Reading an antibody interface, edit by edit

The target is a DUF2087 domain-containing protein from Oscillospiraceae: MTAPELSAQEKERILRGAVSSLSPLRLKVLPSKTAKKLVVLEAVAELFYPGETYTQAEVNARLEEIYPDPVTLRRDLVDFHFLCRTSDGARYWRPEPMQK

The starting binder is an antibody Fv, with VH and VL each numbered sequentially: VH: DVQLQESGPSLVKPSQTLSLTCSVTGDSVASGIYSWIRKFPGNRLEYMGYVDYFGEIYYNPSLKSRISITRDTSKNQYYLDLNSVTTEDTATYYCANPPLGYWGQGTLVTVSA VL: DIVLTQSPATLSVTPGNSVSLSCRASQSIGDSLHWYQQKSHESPRLLIKYASTLESGIPSRFRGRGRGTRFRLSINSVETEDFGMYFCQQSAELPYTFGGGTKLEIK

Computed backbone of the complex, before any changes:
């Protein structure tokens, strides 16, 4: 594995720049730059519990508490592999931790 | 602004390995999902595979025994190797990211004796 | 693999008229259907994502609709720059797949 990782300090700086609150989590901006976006999405994904499944409405409802556009955020979470779903969008879940 | 550019040979002989490079500028190759897609004569598009943010790799099962996708973050590049090519692998090859919103210009690879 | 069937294969139109292109999926894909335009000697250009969301910079004469297995792309008042190939693509399930395309050509 040769991919670079951002330091914990760099990730925290990015996150603090993107949020209005960390607890409860509130986003003021969804970054457009991919590296910054991934840091934010990682934090947002923690609102979903491993081993649970959610309907699309349940996902949107949780995301609506964080950001005014829950659909864009949900799509990003799936597109960047932080959430999985069924092909028809009926169920969502967090993926299993990746194996190396 | 993100730009992707494919490079590699335009002609490959049957049974050889097709090797392509995608050079990425304006973003880090480690900060997204980077894909290979090819377009055959006759306008059929095929999704070949990706390497993602976590370093996880996906290969289309139709290609799994022949395909390899790797990346080199120090050069900001990712690569396609397709083994044991035949004339049926003649196509325009594209690199693309993130999720298929940015595409390279494509490179035509002809497999011919 | 999810098969996407596009129709018609070719659509001849006089500029100024409106057209509608179809894409049918072999199983439900929710709204995970995207539309691309590809002109000769160019790479595909994303027009519409998730069935109906217009990509930034795409003219509003392009509209998408559909959910499940049936999707349509509409172009209101076709302009000369719109001629070329149109592909649908699904992202509901790996491997992602593309439709066979619709060629939009001048009448």
């Amino acid at each position: 594995m040769t991919a670079p990782e951002l330091s914990a300090q760099e990730k925290e700086r990015i996150l603090r720049g993107a949020v209005s609150s960390l607890s409860p989590l509130r986003l003021k901006v969804l970054p457009s730059k991919t590296a910054k976006k991934l840091v934010v999405l990682e934090a947002v994904a923690e609102l979903f519990y491993p081993g649970e499944t959610y309907t699309q409405a349940e996902v949107n409802a949780r995301l609506e508490e964080i950001y005014p556009d829950p659909v864009t955020l949900r799509r990003d979470l799936v597109d960047f592999h932080f959430l999985c779903r069924t092909s028809d969008g009926a169920r969502y879940w967090r993926p299993e931790p990746m194996q190396k | 602004d993100v730009q992707l550019q494919e490079s590699g040979p335009s002609l490959v002989k049957p049974s050889q390995t097709l090797s392509l490079t995608c050079s990425v500028t304006g973003d880090s190759v480690a900060s997204g999902i980077y894909s290979w897609i090819r377009k055959f004569p006759g306008n059929r598009l095929e999704y070949m595979g990706y390497v993602d943010y976590f370093g996880e790799i996906y290969y289309n099962p139709s290609l799994k025994s022949r395909i390899s996708i790797t990346r080199d973050t120090s050069k900001n590049q990712y690569y396609l190797d397709l083994n044991s090519v035949t004339t049926e692998d003649t196509a325009t090859y594209y690199c693309a990211n993130p999720p298929l919103g940015y595409w390279g210009q494509g490179t035509l690879v002809t497999v011919s004796a | 693999d999810i098969v996407l069937t596009q129709s018609p294969a070719t659509l001849s139109v006089t500029p100024g008229n409106s057209v509608s292109l179809s894409c049918r999926a072999s199983q439900s894909i929710g709204d995970s259907l995207h539309w691309y335009q590809q002109k000769s000697h160019e790479s595909p250009r994303l027009l519409i994502k998730y069935a109906s969301t217009l990509e930034s910079g795409i003219p509003s004469r392009f509209r998408g609709r559909g959910r499940g297995t049936r999707f349509r792309l509409s172009i209101n008042s076709v302009e000369t720059e719109d001629f070329g190939m149109y592909f649908c693509q699904q992202s509901a399930e790996l491997p992602y797949t593309f439709g066979g395309g619709t060629k939009l050509e001048i009448k």

Every structure and binding outcome here is a computational prediction, and none is an experimental measurement.

If VH Y50→L/E56→F go into the binder, is the complex more or less stable? Prediction: much less stable. These CDR-H2 residues originally rest against target H81 and M98, respectively. The variant cannot be placed reliably on the target, so its contacts are unknown, and the starting design remains the incumbent.

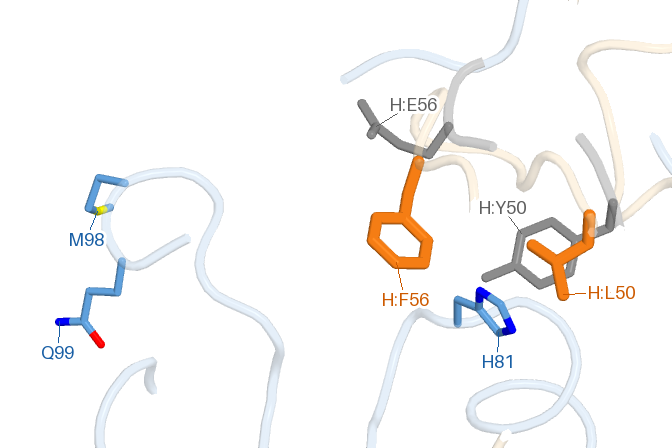
VH Y50→L/E56→F near target H81, M98 and Q99, with old side chains gray, new ones orange and target residues blue. The close-ups each come from a single predicted structure, whose polar contacts are dashed; some don't hold up in repeat predictions, and the text doesn't count them.

Does VH S31→Y disrupt binding? Prediction: no, it enhances binding. This CDR-H1 serine touches only target A35, whereas tyrosine also reaches A3, E5, L6, T34 and L38. The large ring probably covers partly nonpolar surface that serine leaves exposed. The variant becomes the incumbent.

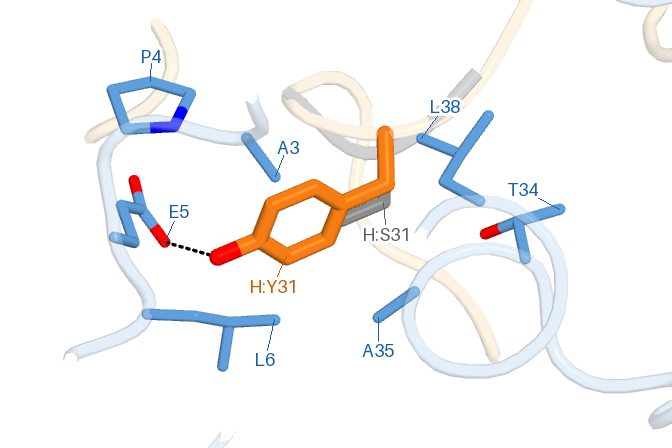
VH S31→Y near target A3, E5, L6, T34, A35 and L38.

Would you keep VH I33→Y or drop it? Prediction: drop it; binding suffers. In CDR-H1, tyrosine retains isoleucine's contacts with target F80 and H81, adds D79 and hydrogen-bonds to H81. However, VH Y31 loses target L38, suggesting that the added bulk unsettles its neighbor.

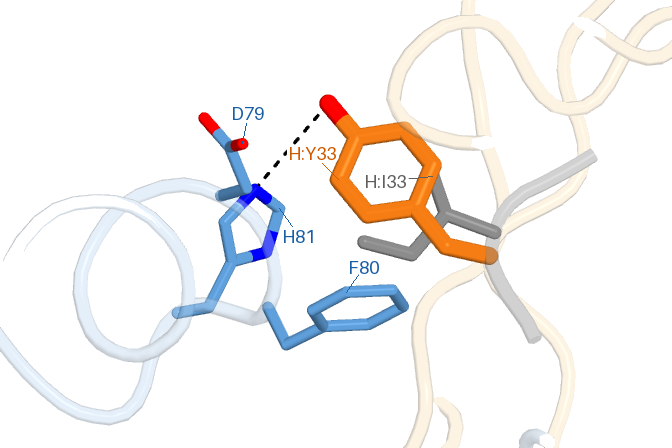
VH I33→Y beside target D79, F80 and H81.

With VH E56→D/P98→L, is the complex more or less stable? Prediction: much less stable. VH E56 has no lasting contact in the incumbent, while aspartate meets target M98 and forms a salt bridge with K100. Neither residue at VH 98, in CDR-H3, steadily engages the target, and VH Y31 loses target E5. These contacts do not explain so large a setback. Both edits are discarded.

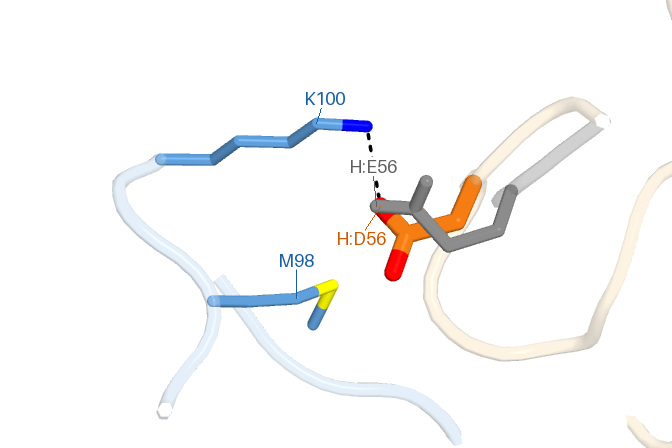
VH E56→D beside target M98 and K100.

Does VH Y50→E/VL E93→Y disrupt binding? Prediction: yes, severely. The edits remove a ring lying against target H81 and a CDR-L3 glutamate hydrogen-bonded to target S87. No dependable arrangement of the complex emerges, so the blame cannot be divided. The incumbent stays.

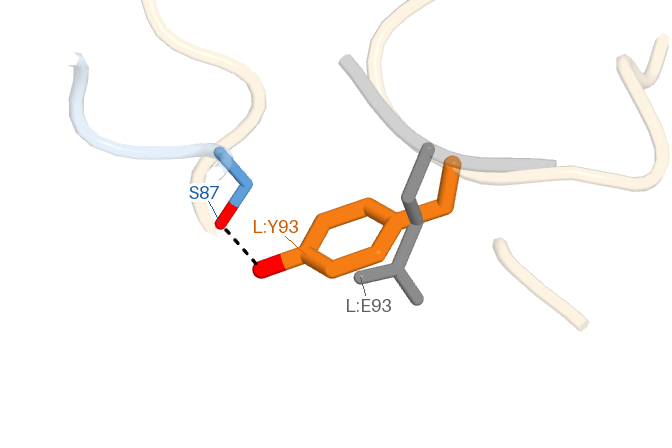
VL E93→Y beside target S87.

Would you keep VH I33→M or drop it? Prediction: drop it; binding weakens. Isoleucine touches target F80 and H81, but methionine holds only H81. Since tyrosine also does worse, a compact, branched hydrophobic side chain seems to fit best here.

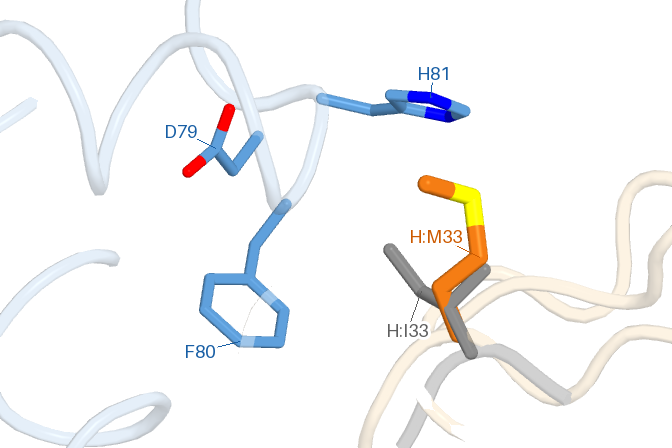
VH I33→M near target D79, F80 and H81.

If the binder takes VH D27→L/Y53→F, is the complex more or less stable? Prediction: far less stable. Leucine cannot reproduce the CDR-H1 aspartate's hydrogen bond to target T34, and phenylalanine lacks the hydroxyl of the CDR-H2 tyrosine lying against target L38 and F82. Either loss may matter, but the variant's position is uncertain. Neither edit is kept.

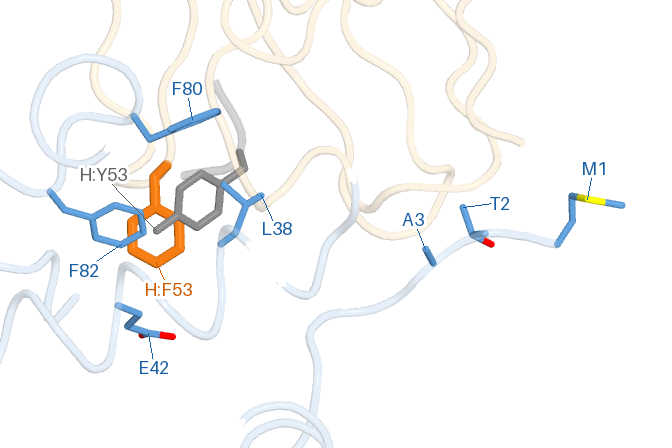
VH Y53→F near target L38, E42, F80 and F82.

Does VL Y50→D/T53→K/E93→H disrupt binding? Prediction: yes, badly, so the incumbent stands. In CDR-L2, VL Y50 lies against target R75 and D79 and hydrogen-bonds to D79, while VL T53 bonds to R75. VL E93 bonds to target S87. The new contacts are unresolved, but aspartate near target D79 and lysine near R75 could both meet charge repulsion.

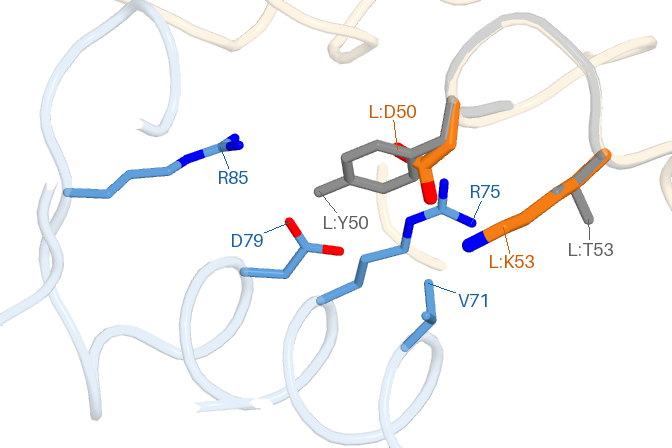
An overlay of VL Y50→D/T53→K with target V71, R75, D79 and R85.

Would you keep VH Y31→M/VL T53→G or drop it? Prediction: drop it; binding suffers. Methionine retains target L6, A35 and L38 but gives up A3, E5 and T34, and glycine loses the hydrogen bond to target R75. VH L100 picks up T34, apparently without making up the difference.

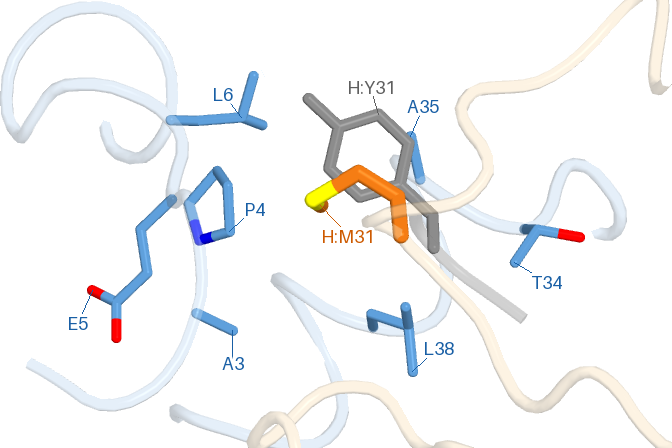
VH Y31→M near target A3, E5, L6, T34, A35 and L38.

With VH E56→R/VL S28→T/VL G30→V, is the complex more or less stable? Prediction: more stable. Where glutamate has no steady partner, the longer arginine touches target M98 and hydrogen-bonds to the H81 backbone. In CDR-L1, serine and glycine only graze target S87 and D88, whereas the larger threonine and valine both settle against D88. No single edit can take the credit, and all three join the incumbent.

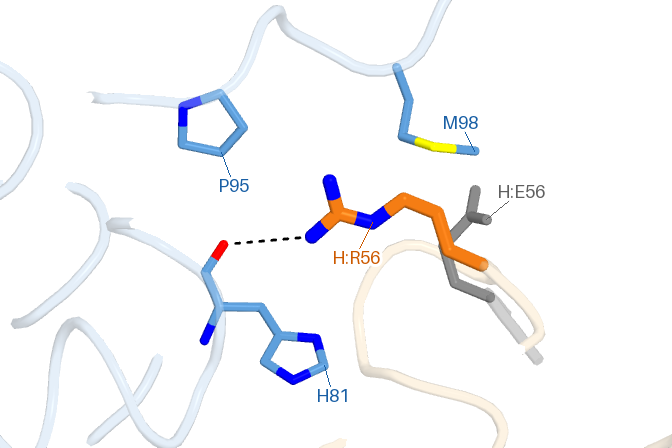
VH E56→R near target H81, P95 and M98.

Does VH D52→E/VL S32→Q/VL Y50→F disrupt binding? Prediction: yes, severely. The original residues hydrogen-bond to target H81, R85 and D79, respectively. Lengthening two side chains and removing a hydroxyl from the third plausibly spoils those bonds, though the modelled complex is too uncertain to show it. The incumbent is unchanged.

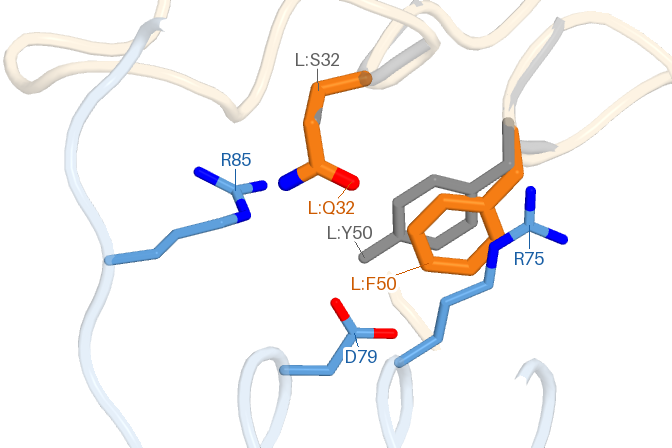
An overlay of VL S32→Q/Y50→F with target R75, D79 and R85.

Would you keep VH D27→P/VL Y50→R or drop it? Prediction: drop it; binding suffers greatly. Proline removes the carboxylate that bonds to target T34. Arginine replaces the ring against target R75 and D79, and might attract D79 but repel R75. Without a trustworthy placement, this remains inference.

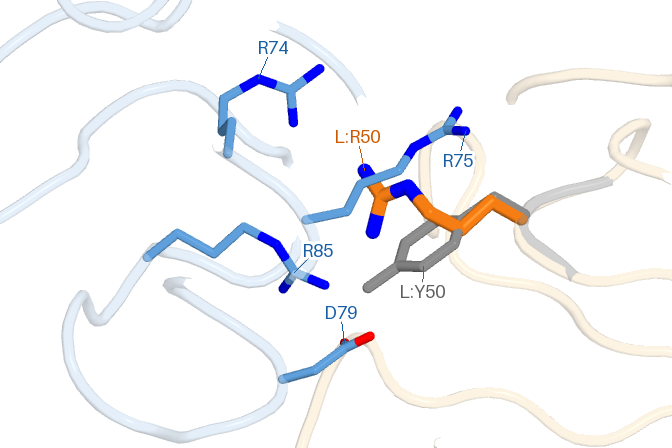
An overlay of VL Y50→R with target R74, R75, D79 and R85.

If VH D27→N/I33→T/Y53→L go in, is the complex more or less stable? Prediction: less stable. Asparagine still touches target T34 but loses the hydrogen bond. Threonine keeps target H81 but loses F80, and leucine keeps target F82 while trading L38 for H81. Contacts shift elsewhere too, so the cost may be shared. The incumbent stays.

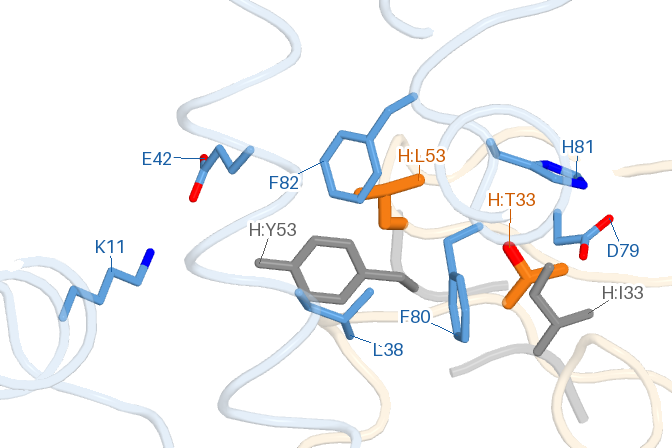
VH I33→T/Y53→L near target L38, F80, H81 and F82.

Does VH P98→D/G101→K disrupt binding? Prediction: no, it enhances binding. Neither original CDR-H3 residue steadily touches the target. Aspartate now hydrogen-bonds to target T34 and rests against T34 and F80, while lysine finds no lasting partner. VH P99 loses target D79 and F80, and VH L100 loses F80. The new bond may outweigh those losses, though the lysine could contribute indirectly. Both edits enter the incumbent.

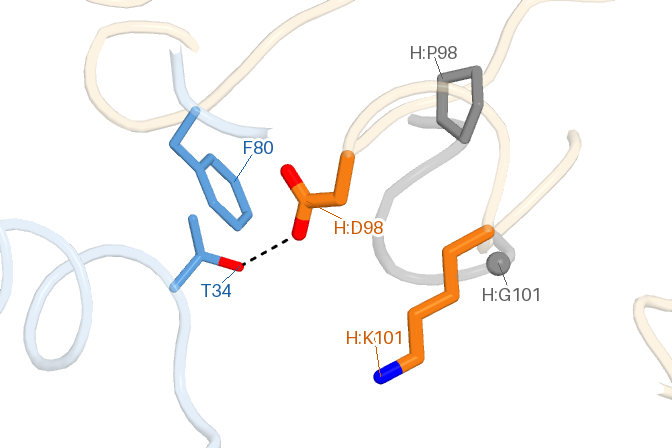
An overlay of VH P98→D/G101→K with target T34 and F80.

Would you keep VH G32→S/VH R56→Y/VL Y50→F or drop it? Prediction: drop it; binding falls sharply. In the incumbent, VH G32 skims target T34 and L38, and VH R56 touches target M98. The variant has no reliable placement, but phenylalanine again lacks the hydroxyl for bonding to target D79, which is one possible cause.

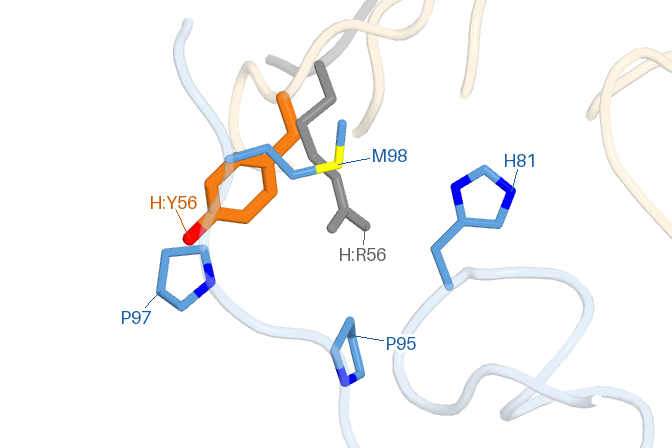
VH R56→Y near target H81, P95, P97 and M98.

With VH P99→Q/VL I29→M, is the complex more or less stable? Prediction: less stable. Glutamine reaches target D79 where proline now has no steady contact, and methionine, like isoleucine, only brushes target S87. Meanwhile VH F54, VH D98 and VL V30 lose their packing against target H81, T34 and D88, respectively. The original residues may help shape their loops, and both are retained.

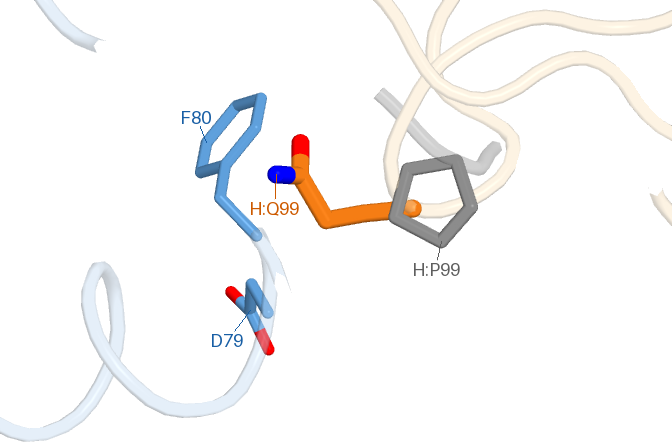
VH P99→Q beside target D79 and F80.

Does VH F54→L/VL Y50→D/VL A92→H disrupt binding? Prediction: yes, severely. VH F54 spans target H81, F82 and M98, which leucine may cover less well. Aspartate puts a negative charge near target D79, and histidine could crowd target S87, where alanine fits. The new contacts cannot be established, and the edits are dropped.

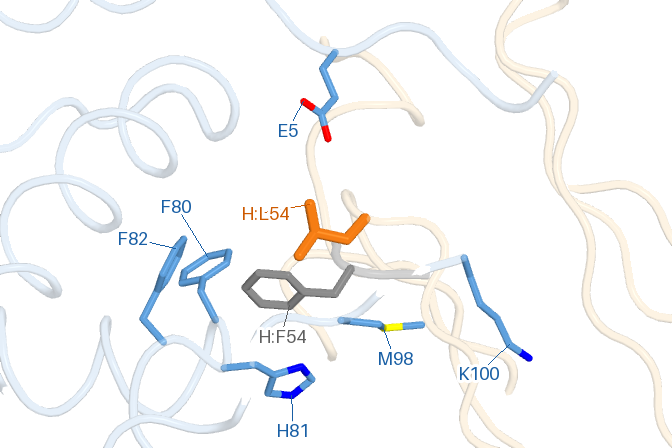
VH F54→L near target F80, H81, F82 and M98.

The best design overall carries VH S31→Y/E56→R/P98→D/G101→K and VL S28→T/G30→V, and is predicted to bind far better than the start, with a confidently modelled interface: VH: DVQLQESGPSLVKPSQTLSLTCSVTGDSVAYGIYSWIRKFPGNRLEYMGYVDYFGRIYYNPSLKSRISITRDTSKNQYYLDLNSVTTEDTATYYCANDPLKYWGQGTLVTVSA VL: DIVLTQSPATLSVTPGNSVSLSCRASQTIVDSLHWYQQKSHESPRLLIKYASTLESGIPSRFRGRGRGTRFRLSINSVETEDFGMYFCQQSAELPYTFGGGTKLEIK

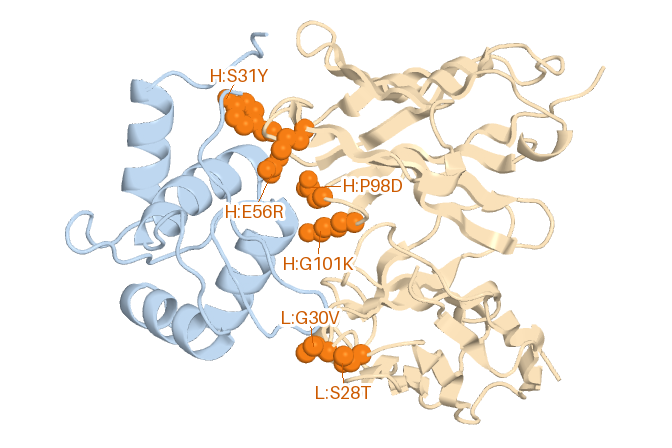
The final complex, with the target pale blue, the binder pale orange and side chains that differ from the start as orange spheres.

What does this target want from a binder? The predictions favor hydrophobic and aromatic side chains around target F80, H81 and F82: a branched isoleucine at VH 33 and the rings of VH Y50, Y53 and F54, with VH D52 hydrogen-bonding to H81. They also favor tyrosine at VH 31 against target L6, A35 and L38, the only gain traced to a single edit.

Around that core, the models favor aspartates at VH 27 and 98 bonding to target T34, and arginine at VH 56 alongside target M98. VL D31 pairs with target R75, VL S32 bonds to target R85, and VL Y50 offers a ring and a hydroxyl to target R75 and D79. The modest side chains of VL T28, V30 and A92 cover target S87 and D88.

The predictions argue against putting tyrosine or methionine at VH 33 and against giving up established hydrogen bonds. Every variant replacing Y50 in either chain fares far worse, although each also carries other edits. An added contact alone is no guarantee of better predicted binding, so check what the rest of the interface loses in exchange.